# A minibinder against an OmpA family protein

The starting design was an 84-residue minibinder that rested a helix and a strand against an OmpA family protein from Betaproteobacteria, possibly a single domain of it.

Target sequence: MTPGDEIRGVASASPSPSNDLADKVKGLNLEVVIAVGHTDSVGSDAYNEKLSVKRSEAVKAYLADKGIDASKIYTEGKGEKQPVADNKSADGRAQNRRVEIEVVGTRAK

Starting design: EEFREIIIEIIIKILLKLAEKSDDDDDLSDTTATLSDPDDNGNYEVVFRRKGGKSVYARFRGGDPAEAEAALLAAAEELEEEED

Here is the predicted structure of the unmutated complex.
Amino acid sequence: MTPGDEIRGVASASPSPSNDLADKVKGLNLEVVIAVGHTDSVGSDAYNEKLSVKRSEAVKAYLADKGIDASKIYTEGKGEKQPVADNKSADGRAQNRRVEIEVVGTRAK
Amino acid sequence: EEFREIIIEIIIKILLKLAEKSDDDDDLSDTTATLSDPDDNGNYEVVFRRKGGKSVYARFRGGDPAEAEAALLAAAEELEEEED
């Protein structure tokens, strides 16, 4: 088994036309997009909560600009409360500084 | 900033595609994508996680949208194969 064949796989690149996203949403019964922002443990809880909200709101602003109905985009900031990696290492802190995105939808046709 | 926006758009398209293909089981509609800040070397990581299932990772350097798109699409393809 060669790890390069499965991990570094060469996939067909596709252009990402901006209007295509709105058209794809019409073909799906899109219920909600959820963006949840997170931070590392550096700084106060209040500061990190505001920062985490700003992360998720940036995602919402971009998606709304691309034509997704803003009323279906929900944002939340969890601050530093839900780490996924060690806050004592630089790599762990980078992993904790993240945004989680979920799309919920069903086929309309 | 432009790089992050391109990555987010690719992630959303993948999530929508995965939701579209999940036509006979609700468990597959709950795929989550996580985009982390780059590490000290400028490497990004995106994790696709299916509820109750496996996580698949895409790693790429910042500033190369074509490399990032290839890595993300490969991860999505791997996630689809685990479904079978």

Residues below belong to the binder unless marked as the target's. The first helix laid I8, I12, L15 and L16 across a hydrophobic surface formed by target L21, L28, V59, L63, I101 and V103, while E5 and E9 met target Y62. The first strand extended the target's sheet, with A33 and L35 making backbone hydrogen bonds to target I101 and V99. Just beyond it, D37 formed salt bridges with target R55 and R97.

All structures and binding outcomes here came from computation, and none was measured. Each step was made on the baseline, the best design up to that point.

## The first strand, the first helix and their flanking loops

Step 1 introduced L35E+D37Y, and computed binding went down sharply. Both positions kept their backbone hydrogen bonds, but Y37 could only lie against target R55 and R97, where aspartate had paired with their charges. Losing those salt bridges may have been costly, as may placing a charge at 35, and the step did not separate the two.

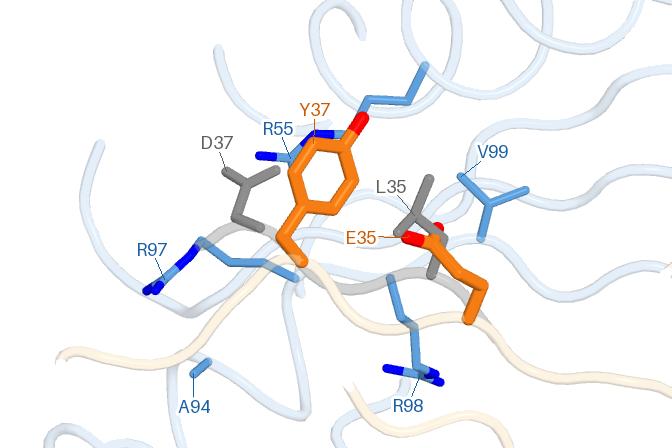
L35E+D37Y near target R55, R97 and V99, with old side chains in gray, new ones in orange and target residues in blue. Throughout, dashed lines are the polar contacts of just the one model drawn; only those that persist from model to model count as bonds in the text.

With E20K in step 2, predicted binding was essentially unchanged. At the end of the helix, E20 had rested against target L28, whereas K20 made a backbone hydrogen bond to target R107. The exchange appeared to be an even one, and the baseline stayed.

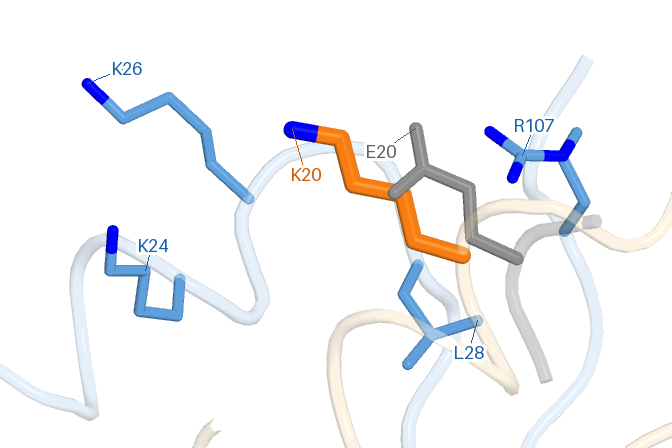
E20K with target K24, K26, L28 and R107.

Step 3, A19I+D25P+D40S, made predicted binding stronger and became the baseline. None of the old residues had engaged the target much. The larger I19 reached from the helix to target L28, V103 and G105 through R107, and the loop residue P25 settled against target R107. S40 hydrogen-bonded to target D91, an acid likely to repel aspartate. S29 also gained backbone pairing with target G105. The interface had grown at both ends, though no single replacement could be credited.

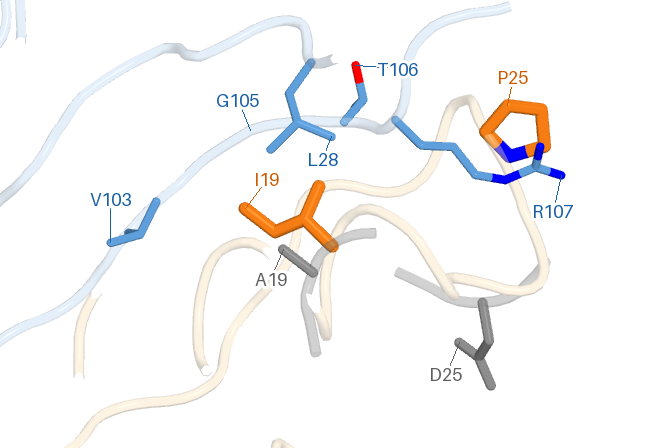
A19I+D25P beside target L28, V103, G105, T106 and R107.

K13G, in step 4, left computed binding about level and was not kept. Glycine gave up the helix lysine's salt bridge to target D20 and most of its contact with target L21 and K24. Those interactions evidently added little, as is common for salt bridges near solvent.

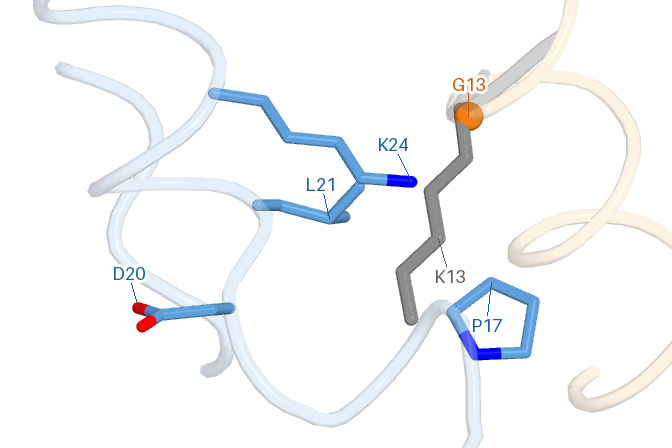
K13G facing target D20, L21 and K24.

Computed binding went up with S29Q in step 5, which was carried forward. At the start of the strand, glutamine kept the backbone pairing with target G105 but lost serine's side-chain hydrogen bonds to the backbone of target V103 and G105. Its neighbor D30 came to rest on target E102 and V104, so the gain may have come from how the strand was seated. D37 lost its salt bridge to target R55, suggesting that this pairing was dispensable.

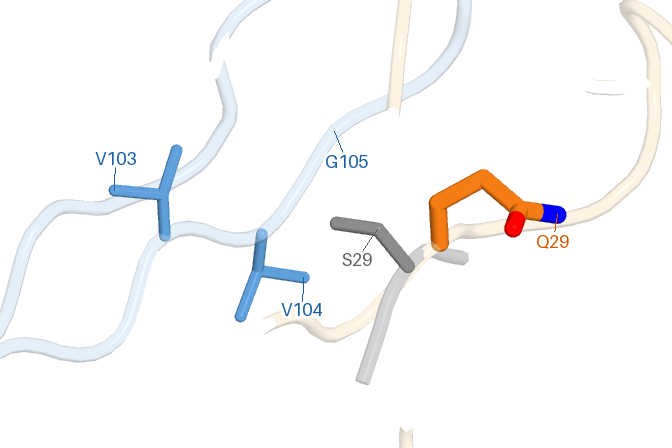
S29Q alongside target V103, V104 and G105.

Step 6 tested P25V, and predicted binding was weaker. Proline had lain against target R107 and K109, while valine only grazed target T106 and R107. The rigid ring probably both supplied contact surface and held the loop in a useful shape. P25 stayed.

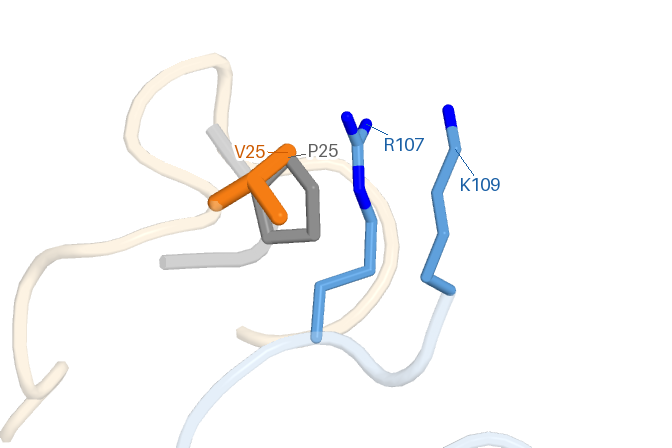
P25V near target R107 and K109.

After E20R+Q29R+E45L in step 7, computed binding went down. Positions 20 and 45, the latter on the second strand, were marginal to the interface before and after. R29 lost the backbone pairing with target G105, and both D23 and P25 let go of target R107. A loosening of this end of the interface was a plausible cause, but it could not be assigned to one replacement.

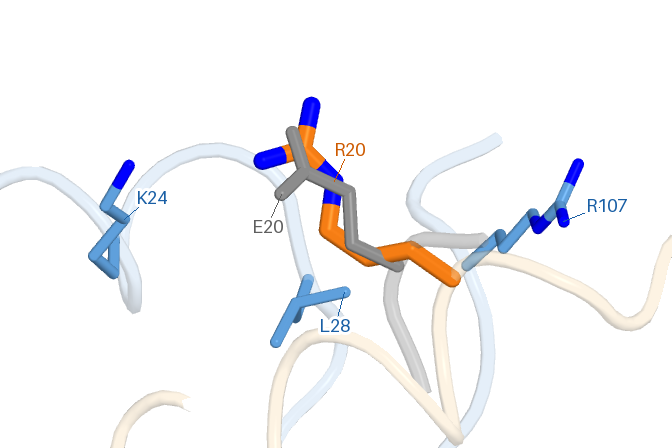
E20R with target K24, L28 and R107.

Step 8 made the replacement T31V, with no appreciable change in predicted binding. Valine preserved the strand's backbone pairing with target V103 and traded threonine's hydroxyl hydrogen bond for nonpolar contact with the same residue. The two similarly shaped side chains seemed interchangeable, and T31 remained.

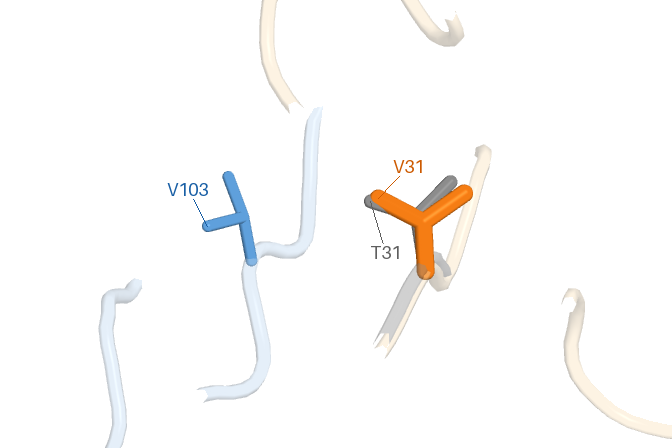
T31V opposite target V103.

## The helix face and the loop that follows it

Predicted binding was weaker with E9L in step 9, so the baseline stood. Glutamate had touched target L21 and Y62 and hydrogen-bonded to the tyrosine. Leucine kept only the contact with target L21. Added hydrophobicity apparently did not make up for leaving the tyrosine, although contacts also slipped at I12 and in the loop.

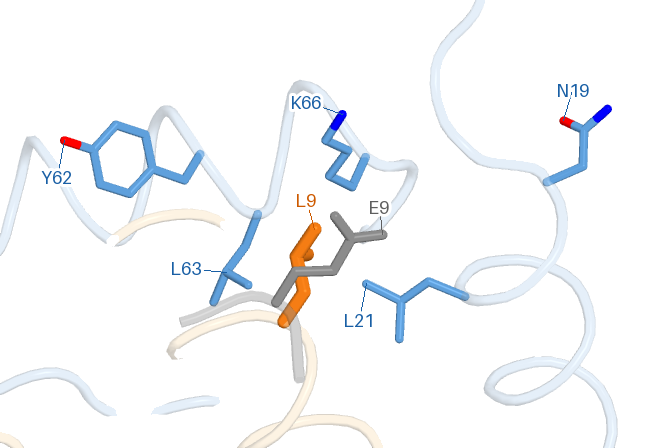
E9L among target L21, Y62, L63 and K66.

Step 10 combined E20P+D23L, and computed binding fell. P20 stayed at the fringe of the interface, and L23 leaned on target K109 in place of the backbone hydrogen bond from D23 to target R107. That arginine lost S22 and P25 as partners and picked up K17, I19 and K21. Proline may have distorted the end of the helix, but its effect was not isolated.

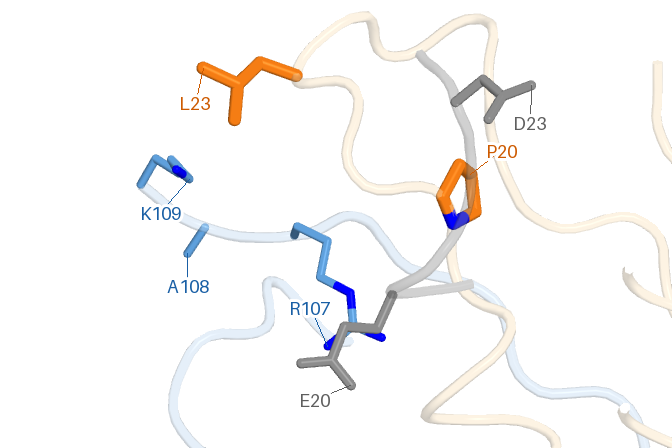
E20P+D23L near target R107, A108 and K109, with the old binder laid onto the new pose.

In step 11, I12M+D23P raised computed binding, giving a new baseline. M12 kept isoleucine's contacts with target L21 and L63 and reached target V103 instead of I101. P23 retained the backbone hydrogen bond to target R107. Flexible methionine may have fitted the hydrophobic patch more closely, proline may have stiffened the loop, or both may have helped.

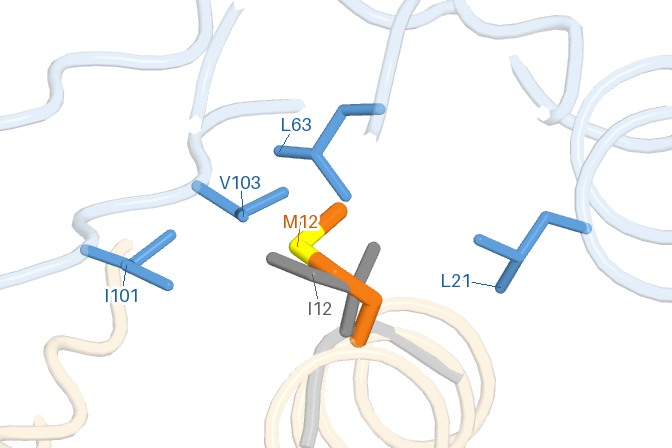
I12M against target L21, L63, I101 and V103.

## The strand pairing and the helix beside it

Step 12 returned to T31V on this baseline, and predicted binding again held steady. The backbone pairing with target V103 persisted. L15 and I19 gained hydrophobic contacts while T32 left target E102, with no net benefit, and valine was not adopted.

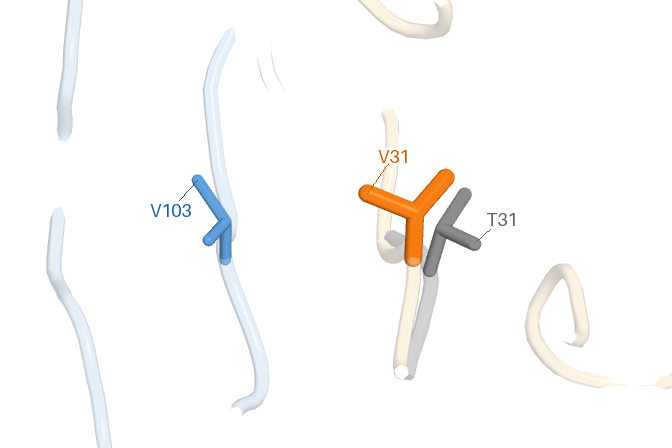
T31V next to target V103.

Step 13, E5P+I19V+D27N, left predicted binding much weaker. P5 still met target Y62, V19 kept isoleucine's partners at target L28, G105 and T106, and position 27 in the loop stayed peripheral. These contacts did little to explain so large a drop. A possible clue lay on the strand, where Q29 lost its pairing with target G105 and D30 left target E102 and V104.

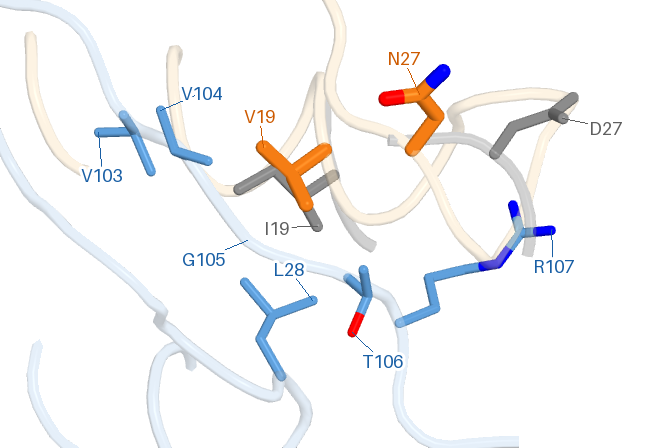
I19V+D27N around target L28 and V103 through R107.

Computed binding went down steeply with E5L+E20W+L28T+T34E in step 14. L5 stayed on target Y62, and W20 added contact with target G27, L28 and R107. In the loop, T28 kept leucine's contact with target V104 but lost target G105. On the strand, E34 formed a salt bridge with target R98 but sat close to the like charge of target E100, both of which threonine had touched without bringing a charge. Repulsion or reduced loop contact could have contributed, and all four replacements were dropped.

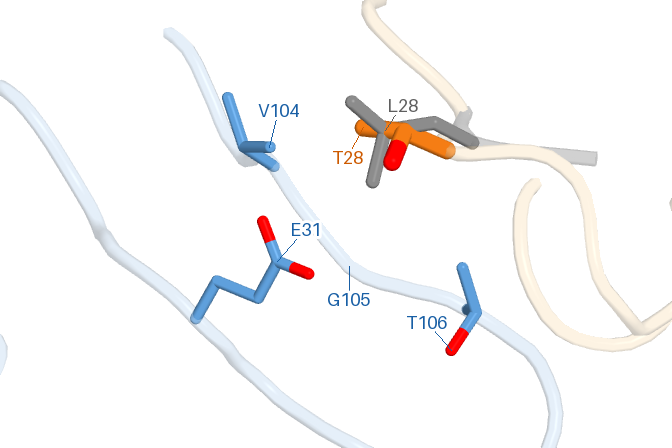
Binder L28T beside target E31, V104, G105 and T106.

Step 15 brought in E9D+K13Q+L35A, which left predicted binding much the same and was not carried forward. D9 lost the hydrogen bond to target Y62 but, unlike the earlier leucine, stayed against that residue. Q13 gave up the salt bridge to target D20, as glycine had, and A35 kept the backbone pairing with target V99. Barring offsetting effects, none of the original side chains was strictly required.

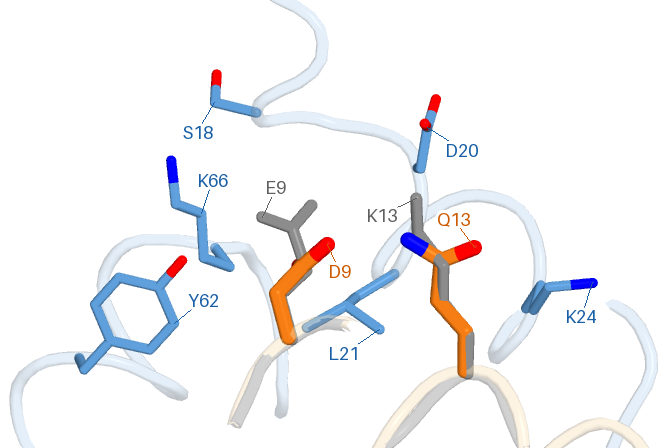
E9D+K13Q with target D20, L21, K24, Y62 and K66.

With E20Q+S22T+A33L in step 16, predicted binding was far weaker. Q20 moved onto target L28, and T22 and L33 preserved the backbone hydrogen bonds to target R107 and I101. Elsewhere, I19 left target G105, P25 left target R107, and D39 approached the like charge of target D91. Leucine may have been too bulky for the middle of the strand, though the contacts did not establish this.

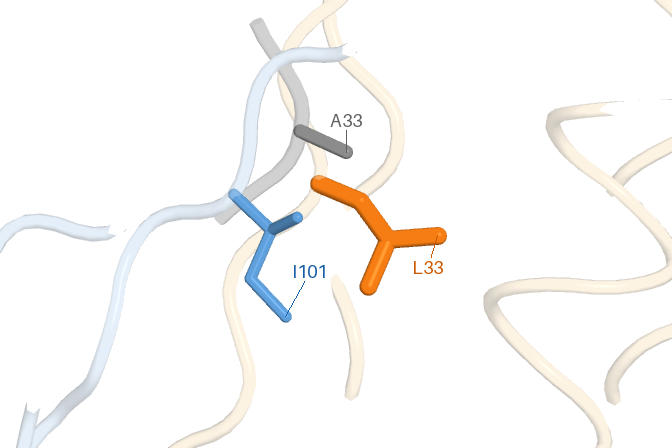
A33L opposite target I101.

T31L in step 17 neither raised nor lowered computed binding appreciably, and the baseline was retained. Like threonine and valine, leucine kept the pairing with target V103, suggesting that this position worked mainly through its backbone.

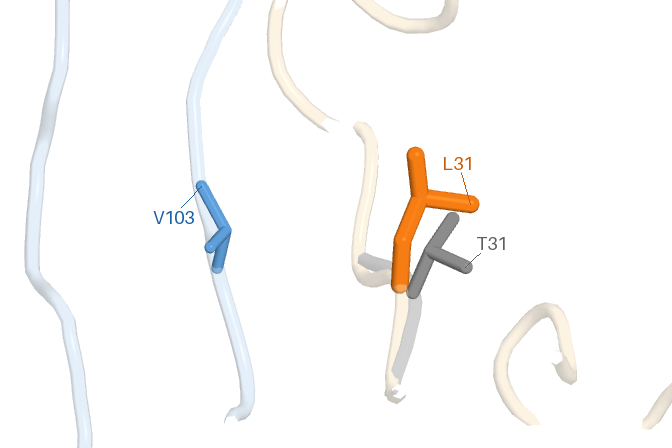
T31L alongside target V103.

## The two ends and the middle of the first helix

Step 18 applied E1S+E20K+D27K+E82Q, and the design became the baseline with stronger predicted binding. Positions 1 and 82 made no lasting contact with the target, and 27 remained marginal. Where E20 had only brushed the target, K20 lay along target K24 and L28 and hydrogen-bonded to the backbone of target D23, K24 and K26. Lysine suits the exposed carbonyls at the end of a helix, making this an attractive explanation. However, E20K alone had been neutral on the starting design, so the remodeled loop or the overall loss of negative charge may also have mattered.

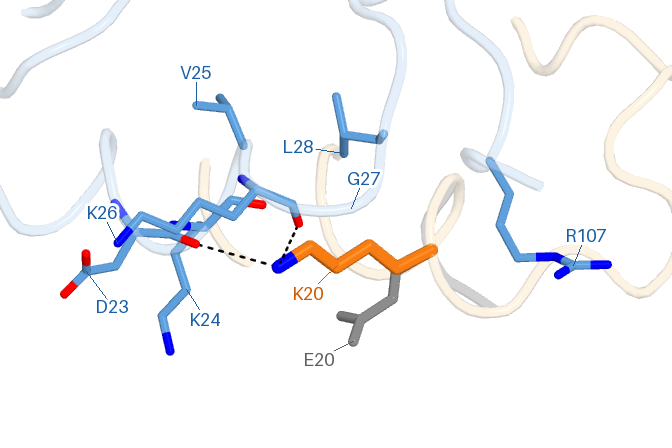
E20K beside target D23 through L28 and R107.

In step 19, E5R+M12S+L35I sent computed binding far down and was not kept. R5 lost most of glutamate's contact with target Y62. S12 only skimmed target L63, where methionine had spanned target L21, L63 and V103. I35 kept its backbone pairing, but the binder shifted, and K13 and L16 left target K24. A small polar residue on the hydrophobic patch was a likely contributor, though it was not tested alone.

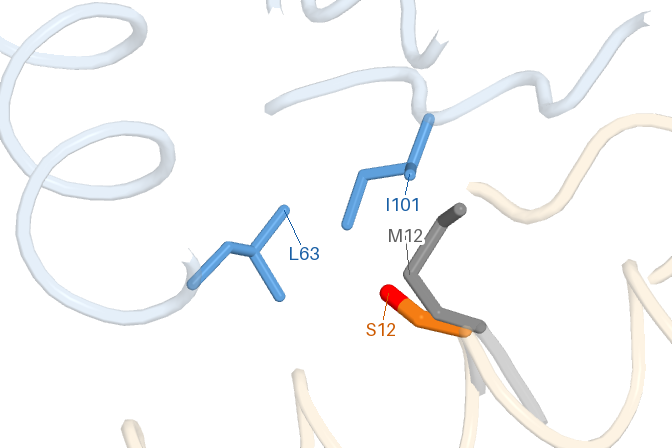
M12S near target L63 and I101, with the old binder laid onto the new pose.

## What the target wants from a binder

The best design came from step 18 and carried E1S+I12M+A19I+E20K+D23P+D25P+D27K+S29Q+D40S+E82Q. Its interface was modeled with confidence, and its predicted binding was far stronger than that of the starting design.

Final design: SEFREIIIEIIMKILLKLIKKSPDPDKLQDTTATLSDPDSNGNYEVVFRRKGGKSVYARFRGGDPAEAEAALLAAAEELEEQED

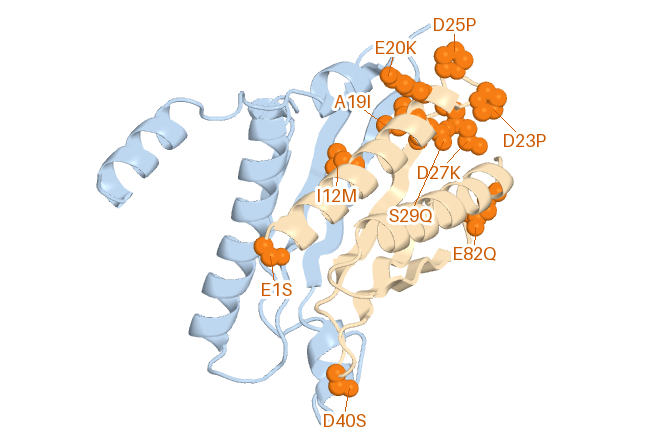
The final complex, with the target in pale blue, the binder in pale orange and side chains that differ from the start as orange spheres.

The predictions favored a strand paired through positions 29, 31, 33 and 35 with target G105, V103, I101 and V99. Beside it, they favored sizable hydrophobic residues, M12, L15, L16 and I19, over target L21, L28, L63 and V103. Glutamine outperformed serine at 29, while positions 13 and 31 tolerated varied side chains.

Around that core, the favored design kept acidic residues at 5 and 9 against target Y62, lysine at 20 by the end of a target helix, and prolines at 23 and 25 along target R107. At the other end, D37 paired with target R97 and a neutral S40 met target D91.

The clearest things to avoid, by these predictions, were leucine at 9 and valine at 25, each unfavorable alone. A small polar residue at 12, bulk at 33, glutamate at 34 or 35, and replacement of E5 or D37 all accompanied large predicted losses, but only in combinations, so each remained a caution rather than an established cause.